# Designing an antibody against a cyclin N-terminal domain protein

The target is a cyclin N-terminal domain-containing protein from Basidiobolus meristosporus CBS 931.73. The site spans several helices and two short loops, mixing hydrophobic and charged side chains.

Target sequence: MRLWYGVEHQRGHMLEVFCDRVLAWCETSPSIIYLAFKYLQRLKQYCPSLSGSAGSEIRILSIALLIAHKYLEDRPFNSRTWSVITGLPAKEIEVMEREFLACIRYQVHVSSGEYHKWKQLIDFHNDQYLQMIPWQYNS

Starting antibody Fv: VH: EVQLQQSGAELVRPGASVKLSCKASGYPFYIHDMHWVKQTPVHGLEWIGAINPNDGKTVYNQKFKGKATLTADISSTTAYMELRSLTSEDSAVYFCISKGMISQTDYWGQGTTLTVSS VL: DIVMTQSPSSLAVSAGEKVTLSCKSSQSLLNSIDGFNYLAWYQQKPGLSPTLLIYWAKYRHSGVPDRFTGSGSGTDFTLTITSVQAEDLAVYYCKQDYDGITFGGGTKLEIK

The two are predicted to dock like this:
Amino acid sequence: MRLWYGVEHQRGHMLEVFCDRVLAWCETSPSIIYLAFKYLQRLKQYCPSLSGSAGSEIRILSIALLIAHKYLEDRPFNSRTWSVITGLPAKEIEVMEREFLACIRYQVHVSSGEYHKWKQLIDFHNDQYLQMIPWQYNS
Amino acid sequence: EVQLQQSGAELVRPGASVKLSCKASGYPFYIHDMHWVKQTPVHGLEWIGAINPNDGKTVYNQKFKGKATLTADISSTTAYMELRSLTSEDSAVYFCISKGMISQTDYWGQGTTLTVSS
Amino acid sequence: DIVMTQSPSSLAVSAGEKVTLSCKSSQSLLNSIDGFNYLAWYQQKPGLSPTLLIYWAKYRHSGVPDRFTGSGSGTDFTLTITSVQAEDLAVYYCKQDYDGITFGGGTKLEIK
């Protein structure tokens, strides 16, 4: 991300904030990342093709992370915090979250067994889950 | 394909109400919001409001609160807009618009012409 | 409410000419956090419904010919059509969805 600083300075400032948050979770709370990717898998499974624009992957991932954070955290970030992280208006995030949840039929629970099987699959491929584009990720 | 088939042209008298329909096909109806827009030569395109078919929540342009009521029926994949207390100012073409969750792409119906005349 | 002002209200050009359409907003549409301008351009051919041409000021919607180019940032936006064709006869609208949804008044493009 910092390598892009000179080229994507306007976007890189906000994208840098988002990516720094995600990278911190990779070290301190990786379950948020694994769960967000599981939600992206469910999204593709239940709601075929919501992708379209060049920026939609980041917004889709942002909403998946939001849902995973709410599921796992005692004190989840409020809409204002997510607006700062993603650059999306809070009302836009609310609409996007509702649409996302409807797409996955509100199935936000992931059992312990399912979670660990999912984690093993990701760890086995040695993938950087932060580098996966949601619409390319399906298994 | 996403298709939005709107109801046919309406000719109504002042003071009446009318209910316009928008039948969606080609996508899971509940994953998109349905928007409505008014078009006149004088004012161009004006956003009326939107409905989420999953929970029936609505958002209205303040200008159209009390004039327009939006509803949706998931089982028939149809959205409706009722316009009440019609006047000649309500004569317009009305479009329904299906808007995707993440995509900036939207789909427009063919439009319904409403004429309010004595 | 964010007011969207389009100019000119109408114009006529010969096929093959370059056209530039203006859209100005009463407030900036640039989201400094994600870097996107929340502005879209629509084309409405006679007797048809509007169709999306450009989103976030500069991104062409799928299937839109590359002769259509969106540019600008903040409050000043431009739609450019390089080498206008007969089929481009339409009214062109800009729309903001930064705060609420409002449309410009439209620009009518005629081909001589």

Both the structures and the binding outcomes judged from them are computed, not measured. Binder residues carry VH or VL, and unprefixed residues are the target's. Numbering is sequential along each chain.

## The VL loops and the VH contacts at Glu99

Compared with the start, VL D34L with VL D56's introduction through W56D is computed to be strongly positive for binding. VL Asp34 lay against Met14 and Gly87, whereas leucine settles among Phe18, Ile58, Thr86 and Leu88, a largely hydrophobic patch. VL Asp56 trades tryptophan's packing on Gly55 and Arg59 for a salt bridge to Arg59. The binder also shifts, and neither change can be credited alone. This becomes the working design.

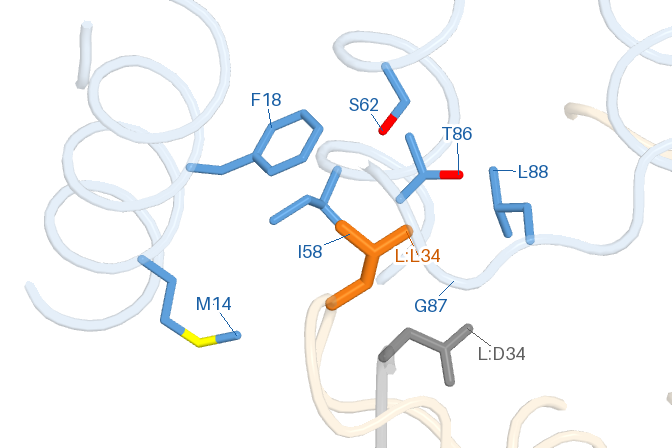
VL D34L, with the old side chain gray, the new one orange, and target residues including Phe18, Ile58 and Leu88 blue. Each close-up shows one of several predicted models, with close polar atoms joined by dashes; the text goes by what most predictions agree on, which may be fewer bonds.

VH I31L with VH I102E is predicted to be very unfavorable. No reliable complex emerges. VH Ile31 touched Glu99 and Ala102, while VH Ile102 sat among Leu50, Ile60, Met96, Glu99 and Phe100. Burying a carboxylate in that greasy pocket, beside another acid, is the likelier problem.

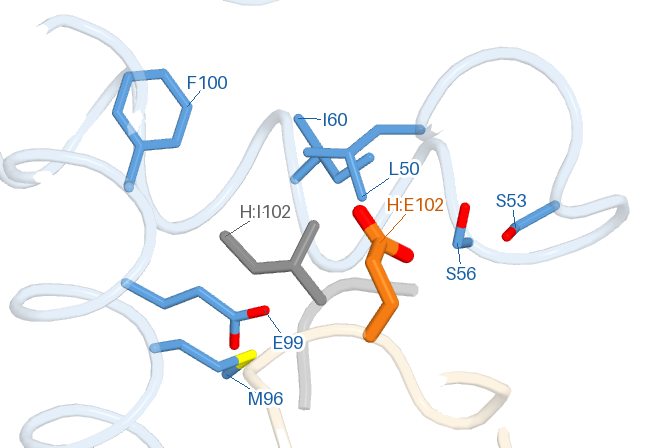
VH I102E, overlaid on the earlier pose near Leu50, Ile60 and Phe100.

If VH Y30V, VH N54S, VL N31V and VL Y59W are tested together, they should come out far behind the working design. The binder's placement becomes uncertain. Both VH positions were peripheral, and VL Tyr59 rested on Ala54 and Gly55. VL Asn31 hydrogen-bonded to the backbone of Thr86 and Gly87, which a valine side chain cannot do.

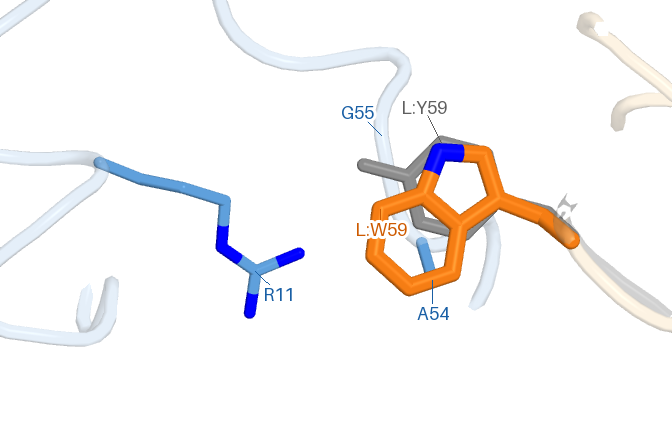
VL Y59W, overlaid on the earlier pose near Arg11, Ala54 and Gly55.

Following VL N31R, Y38L, D56W and Y98S, the modelled complex is much less stable. Its geometry is unresolved. VL Tyr98 only grazed Pro89, so the cost plausibly comes from removing polar links: VL Asn31 to the target backbone, VL Tyr38 to Glu92, and VL Asp56 to Arg59.

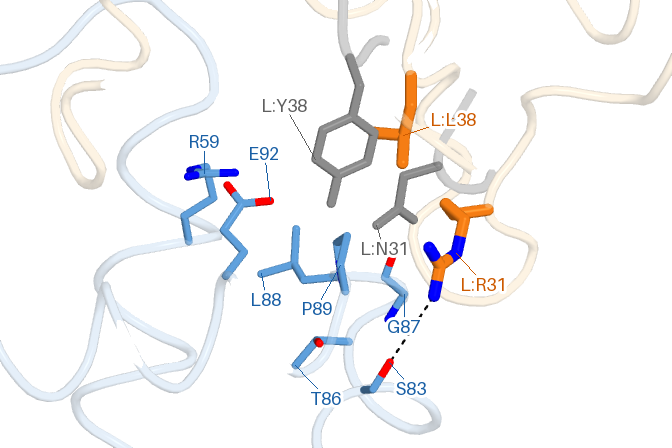
VL N31R and Y38L, with Thr86, Gly87 and Glu92.

Against the working design, VL I33T, L34F, G35Q and D56E are computed to be negative for binding. VL Thr33 keeps Thr86 but loses isoleucine's contacts with Phe18 and Arg21, and VL Phe34 loses Leu88. VL Gln35 reaches Met14 and VL Glu56 preserves the salt bridge, so poorer hydrophobic packing may be responsible.

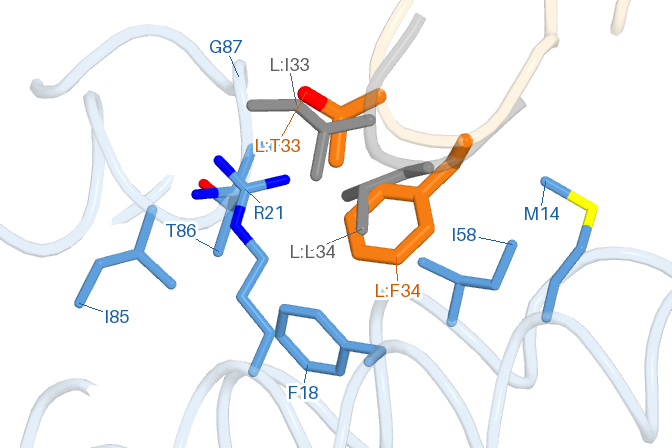
VL L34F and I33T, with Phe18, Arg21, Ile58 and Thr86.

## Around Arg59, Lys91 and Arg98

The combination of VH N52D, VH N54Y, VL F36R and VL Y98W is predicted to be highly unfavorable. VH Asp52 pairs with Lys91 and Arg98, VH Tyr54 meets Arg98, and VL Trp98 stays marginal. However, VL Phe36 lay against Arg59 and Leu88, and arginine there puts a like charge beside Arg59. The VL Asp56 salt bridge also disappears, suggesting that this disruption outweighs the gains.

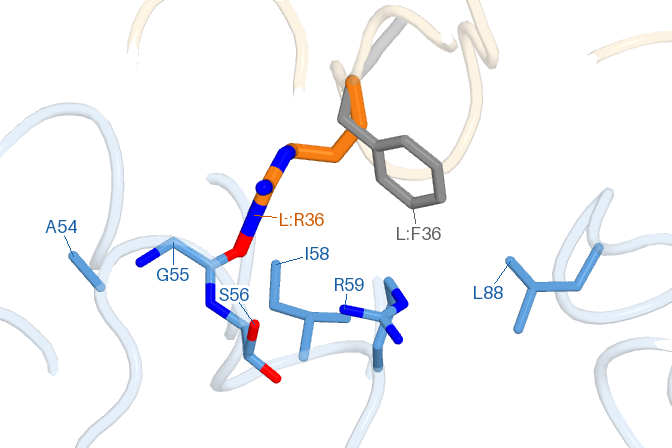
VL F36R, with Gly55, Arg59 and Leu88.

A design with VH I31V, VH N52D, VL I33Y and VL D56W is expected to come out about level with the working design. VH Asp52 turns a hydrogen bond to Arg98 into salt bridges with Lys91 and Arg98, while VH Val31 loses a backbone bond to Arg98. VL Tyr33 leaves Phe18, and VL Trp56 exchanges its salt bridge for packing. Gains and losses may cancel, and the changes are not kept.

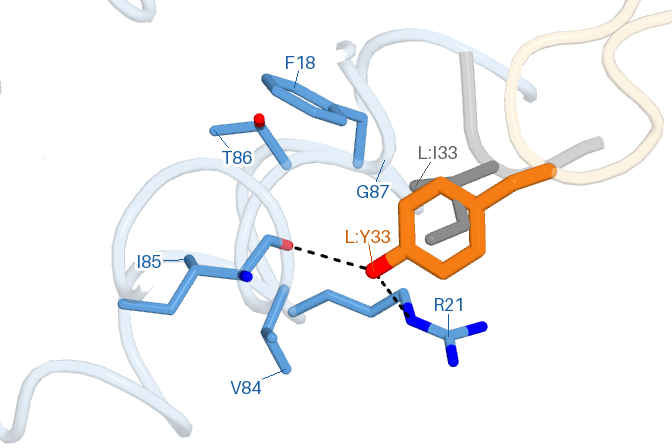
VL I33Y, with Phe18, Arg21 and Gly87.

## The Phe18 patch and the Ile60 pocket

Following VH G100S and VL I33L, L34Y and Y38F, the predicted complex is less stable. VH Ser100 gains a hydrogen bond to Glu99, and VL Tyr34 bonds to Arg21 and the Ile85 backbone. These apparently fail to offset the losses: VL Tyr34 leaves Leu88, VL Leu33 leaves Phe18 and Thr86, and VL Phe38 lacks the hydroxyl that bonded to Glu92.

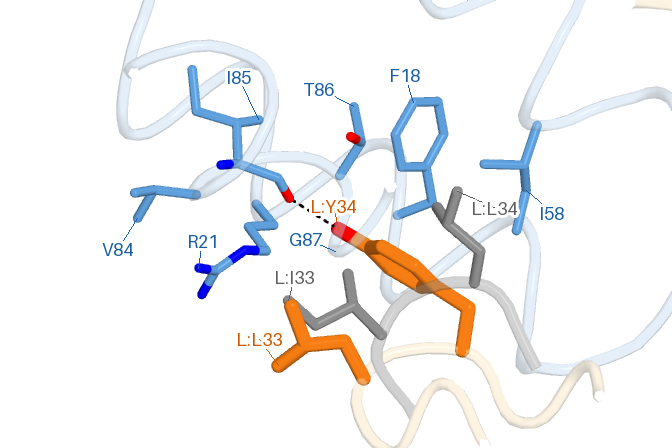
VL L34Y and I33L, with Phe18, Arg21 and Ile85.

Computed against the working design, VH D33L, VH S103N, VL L34G and VL Y38Q are strongly negative for binding. Glycine all but vacates the hydrophobic patch, and VL Gln38 scarcely reaches Glu92. VH Leu33 exchanges salt bridges to Lys91 and Arg98 for contact with Val95, while VH Asn103 swaps a backbone bond to Ser53 for contact with Leu50. Several losses probably contribute.

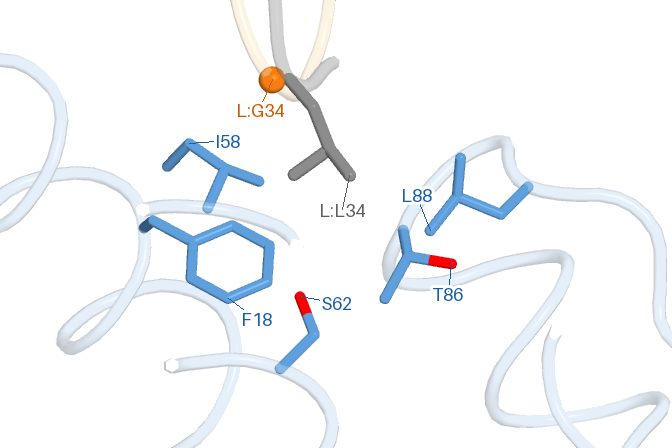
VL L34G, with Phe18, Ile58 and Leu88.

VH S103N with VL I33T, L34Y and Y98W is predicted to be unfavorable. VH Asn103 again meets Leu50, and VL Trp98 rests on Pro89. But VL Thr33 loses Phe18, VL Tyr34 loses Leu88, and VL Asn31 no longer bonds to Thr86, suggesting that CDR-L1 fits less snugly.

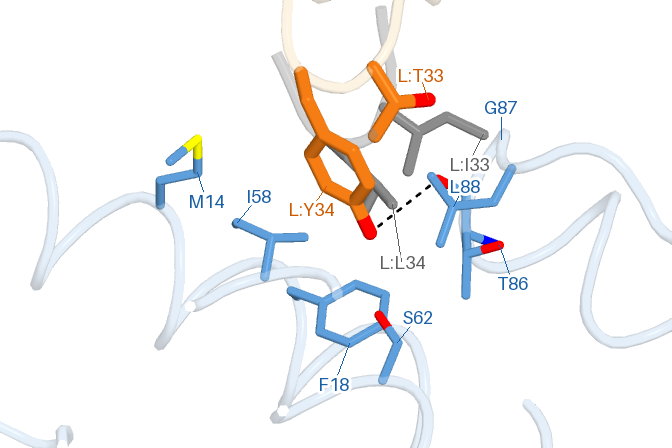
VL L34Y and I33T, with Phe18, Thr86 and Leu88.

If tested, VH Y30R with VL N31M, L34F and D56N should fall far behind the working design. No dependable pose is found. VH Tyr30 was marginal, so likelier causes are methionine's inability to replace the VL Asn31 hydrogen bonds, the missing charge opposite Arg59, and extra bulk in the Phe18 patch.

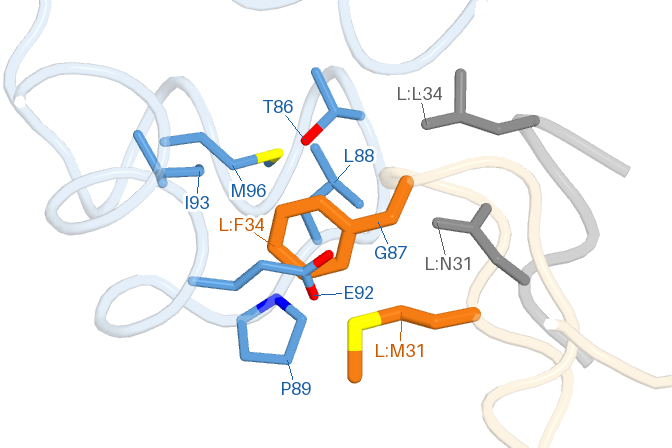
VL L34F and N31M, overlaid on the earlier pose near Thr86, Gly87 and Leu88.

Following VH I102V and VL Y59F, the modelled complex is about equally stable. Valine loses Leu50 but retains the rest of the pocket and the backbone bond to Glu99. VL Phe59 covers Ala54 and Gly55 as tyrosine did, so the hydroxyl seems dispensable. The working design stays unchanged.

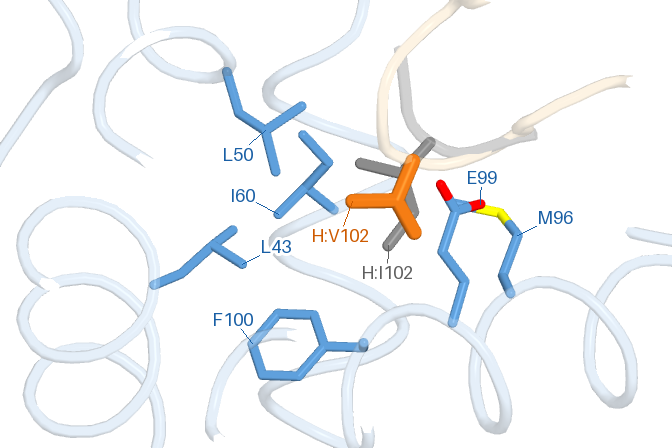
VH I102V, with Leu50, Ile60, Met96 and Phe100.

## The Lys91–Glu99 helix and the VL side

Relative to the working design, VH D33N, VH M101R, VL L34D and VL D56W are computed to be strongly negative for binding. The binder cannot be placed with confidence. Both VL positions revert to their starting residues, VH Asn33 lacks the charge that paired with Lys91 and Arg98, and arginine replaces a methionine that lay against Glu92 and Val95. Any of these could contribute.

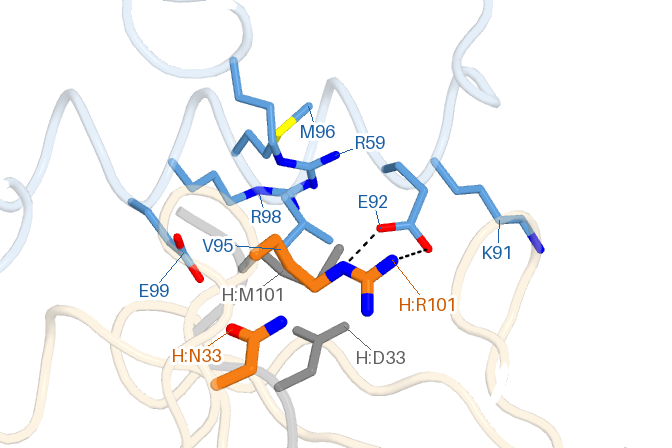
VH M101R and D33N, with Lys91, Glu92, Val95 and Arg98.

VH H32Y with VL I33Y is predicted to be unfavorable. VH Tyr32 reaches Leu50 but gives up histidine's hydrogen bond to Glu99. VL Tyr33 bonds to Arg21 and the Ile85 backbone while leaving Phe18. Neighbors may add to the cost, as VH Asp33 loses Lys91 and VL Asn31 loses Thr86.

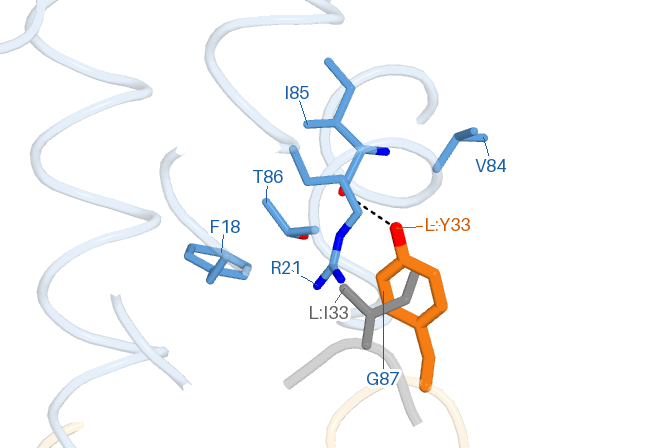
VL I33Y, with Phe18, Arg21 and Ile85.

If VH H32D, D33R, N52D and G100Q are tested together, they should come out ahead of the working design. VH Asp52 takes over the salt bridges to Lys91 and Arg98, while VH Arg33 lies along Lys91 and Val95. VH Gln100 reaches Leu50, which glycine did not, and VH Asp55 gains a salt bridge to Lys91. Together these appear to outweigh placing VH Asp32 beside the like charge of Glu99. All four changes enter the working design.

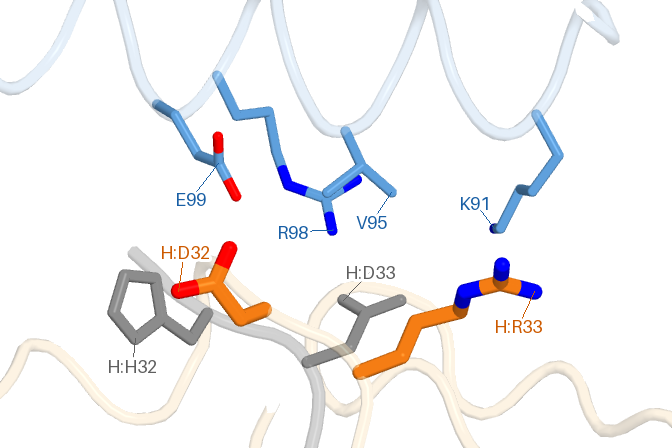
VH D33R and H32D, with Lys91, Val95, Arg98 and Glu99.

Following VH M101I and VL D56W, the predicted complex is less stable than that of the new working design. Isoleucine keeps methionine's contacts with Glu92, Val95, Met96 and Glu99, and adds a backbone bond to Arg59. Tryptophan covers Gly55, Ser56 and Arg59 without a salt bridge, and VH Gln104 loses Arg59. The missing charge pair may matter, although an earlier design containing VL D56W held level.

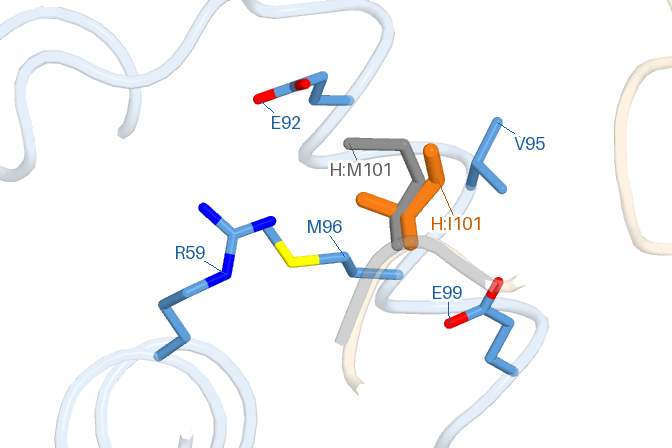
VH M101I, with Arg59, Glu92, Val95 and Met96.

Against the working design, VH I31Y, VH R33E, VH M101F and VL F36V are computed to be negative for binding. VH Phe101 preserves methionine's contacts, so the cause may lie elsewhere. VH Tyr31 moves its packing from Arg98 and Glu99 to Ala102, VH Glu33 loses Val95, and the small VL Val36 loses Leu88 and hardly reaches Arg59. The VH Asp55 salt bridge and the VH Gln100 contact also vanish.

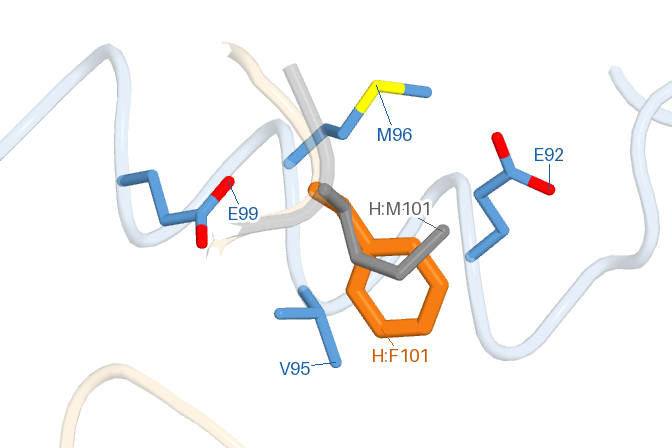
VH M101F, with Glu92, Val95, Met96 and Glu99.

## The whole interface

The best design carries VL D34L and W56D with VH H32D, D33R, N52D and G100Q. It is predicted to bind far better than the start, with a confidently modelled interface.

Final sequence: VH: EVQLQQSGAELVRPGASVKLSCKASGYPFYIDRMHWVKQTPVHGLEWIGAIDPNDGKTVYNQKFKGKATLTADISSTTAYMELRSLTSEDSAVYFCISKQMISQTDYWGQGTTLTVSS VL: DIVMTQSPSSLAVSAGEKVTLSCKSSQSLLNSILGFNYLAWYQQKPGLSPTLLIYDAKYRHSGVPDRFTGSGSGTDFTLTITSVQAEDLAVYYCKQDYDGITFGGGTKLEIK

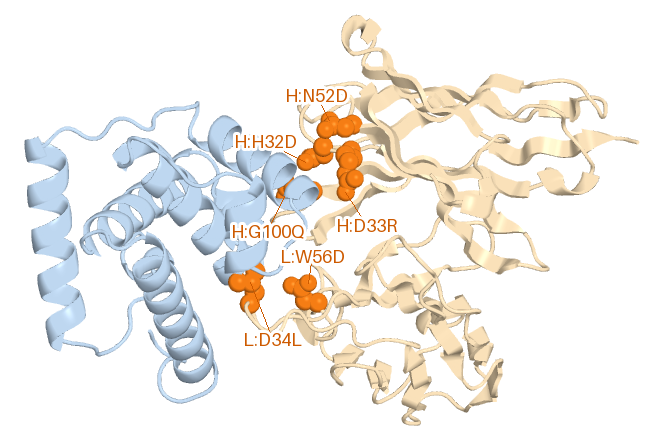
The final complex, with the target pale blue, the binder pale orange, and side chains that differ from the start as orange spheres.

The predictions favor aliphatic side chains in two places: VL Ile33 and Leu34 on the Phe18 patch, and isoleucine or valine at VH 102 in the Ile60 pocket. VH Met101 and VL Phe36 add further packing. Acids suit the target's basic residues, with VL Asp56 facing Arg59, VH Asp52 facing Lys91 and Arg98, and VH Asp55 facing Lys91. VL Asn31 and Tyr38 supply hydrogen bonds to the Thr86–Gly87 backbone and Glu92, respectively.

Because the changes come in groups, these preferences remain inferences. The predictions argue against a charge in the Ile60 pocket, a positive charge beside Arg59, an aromatic, acid or glycine at VL 34, and giving up established packing for new hydrogen bonds.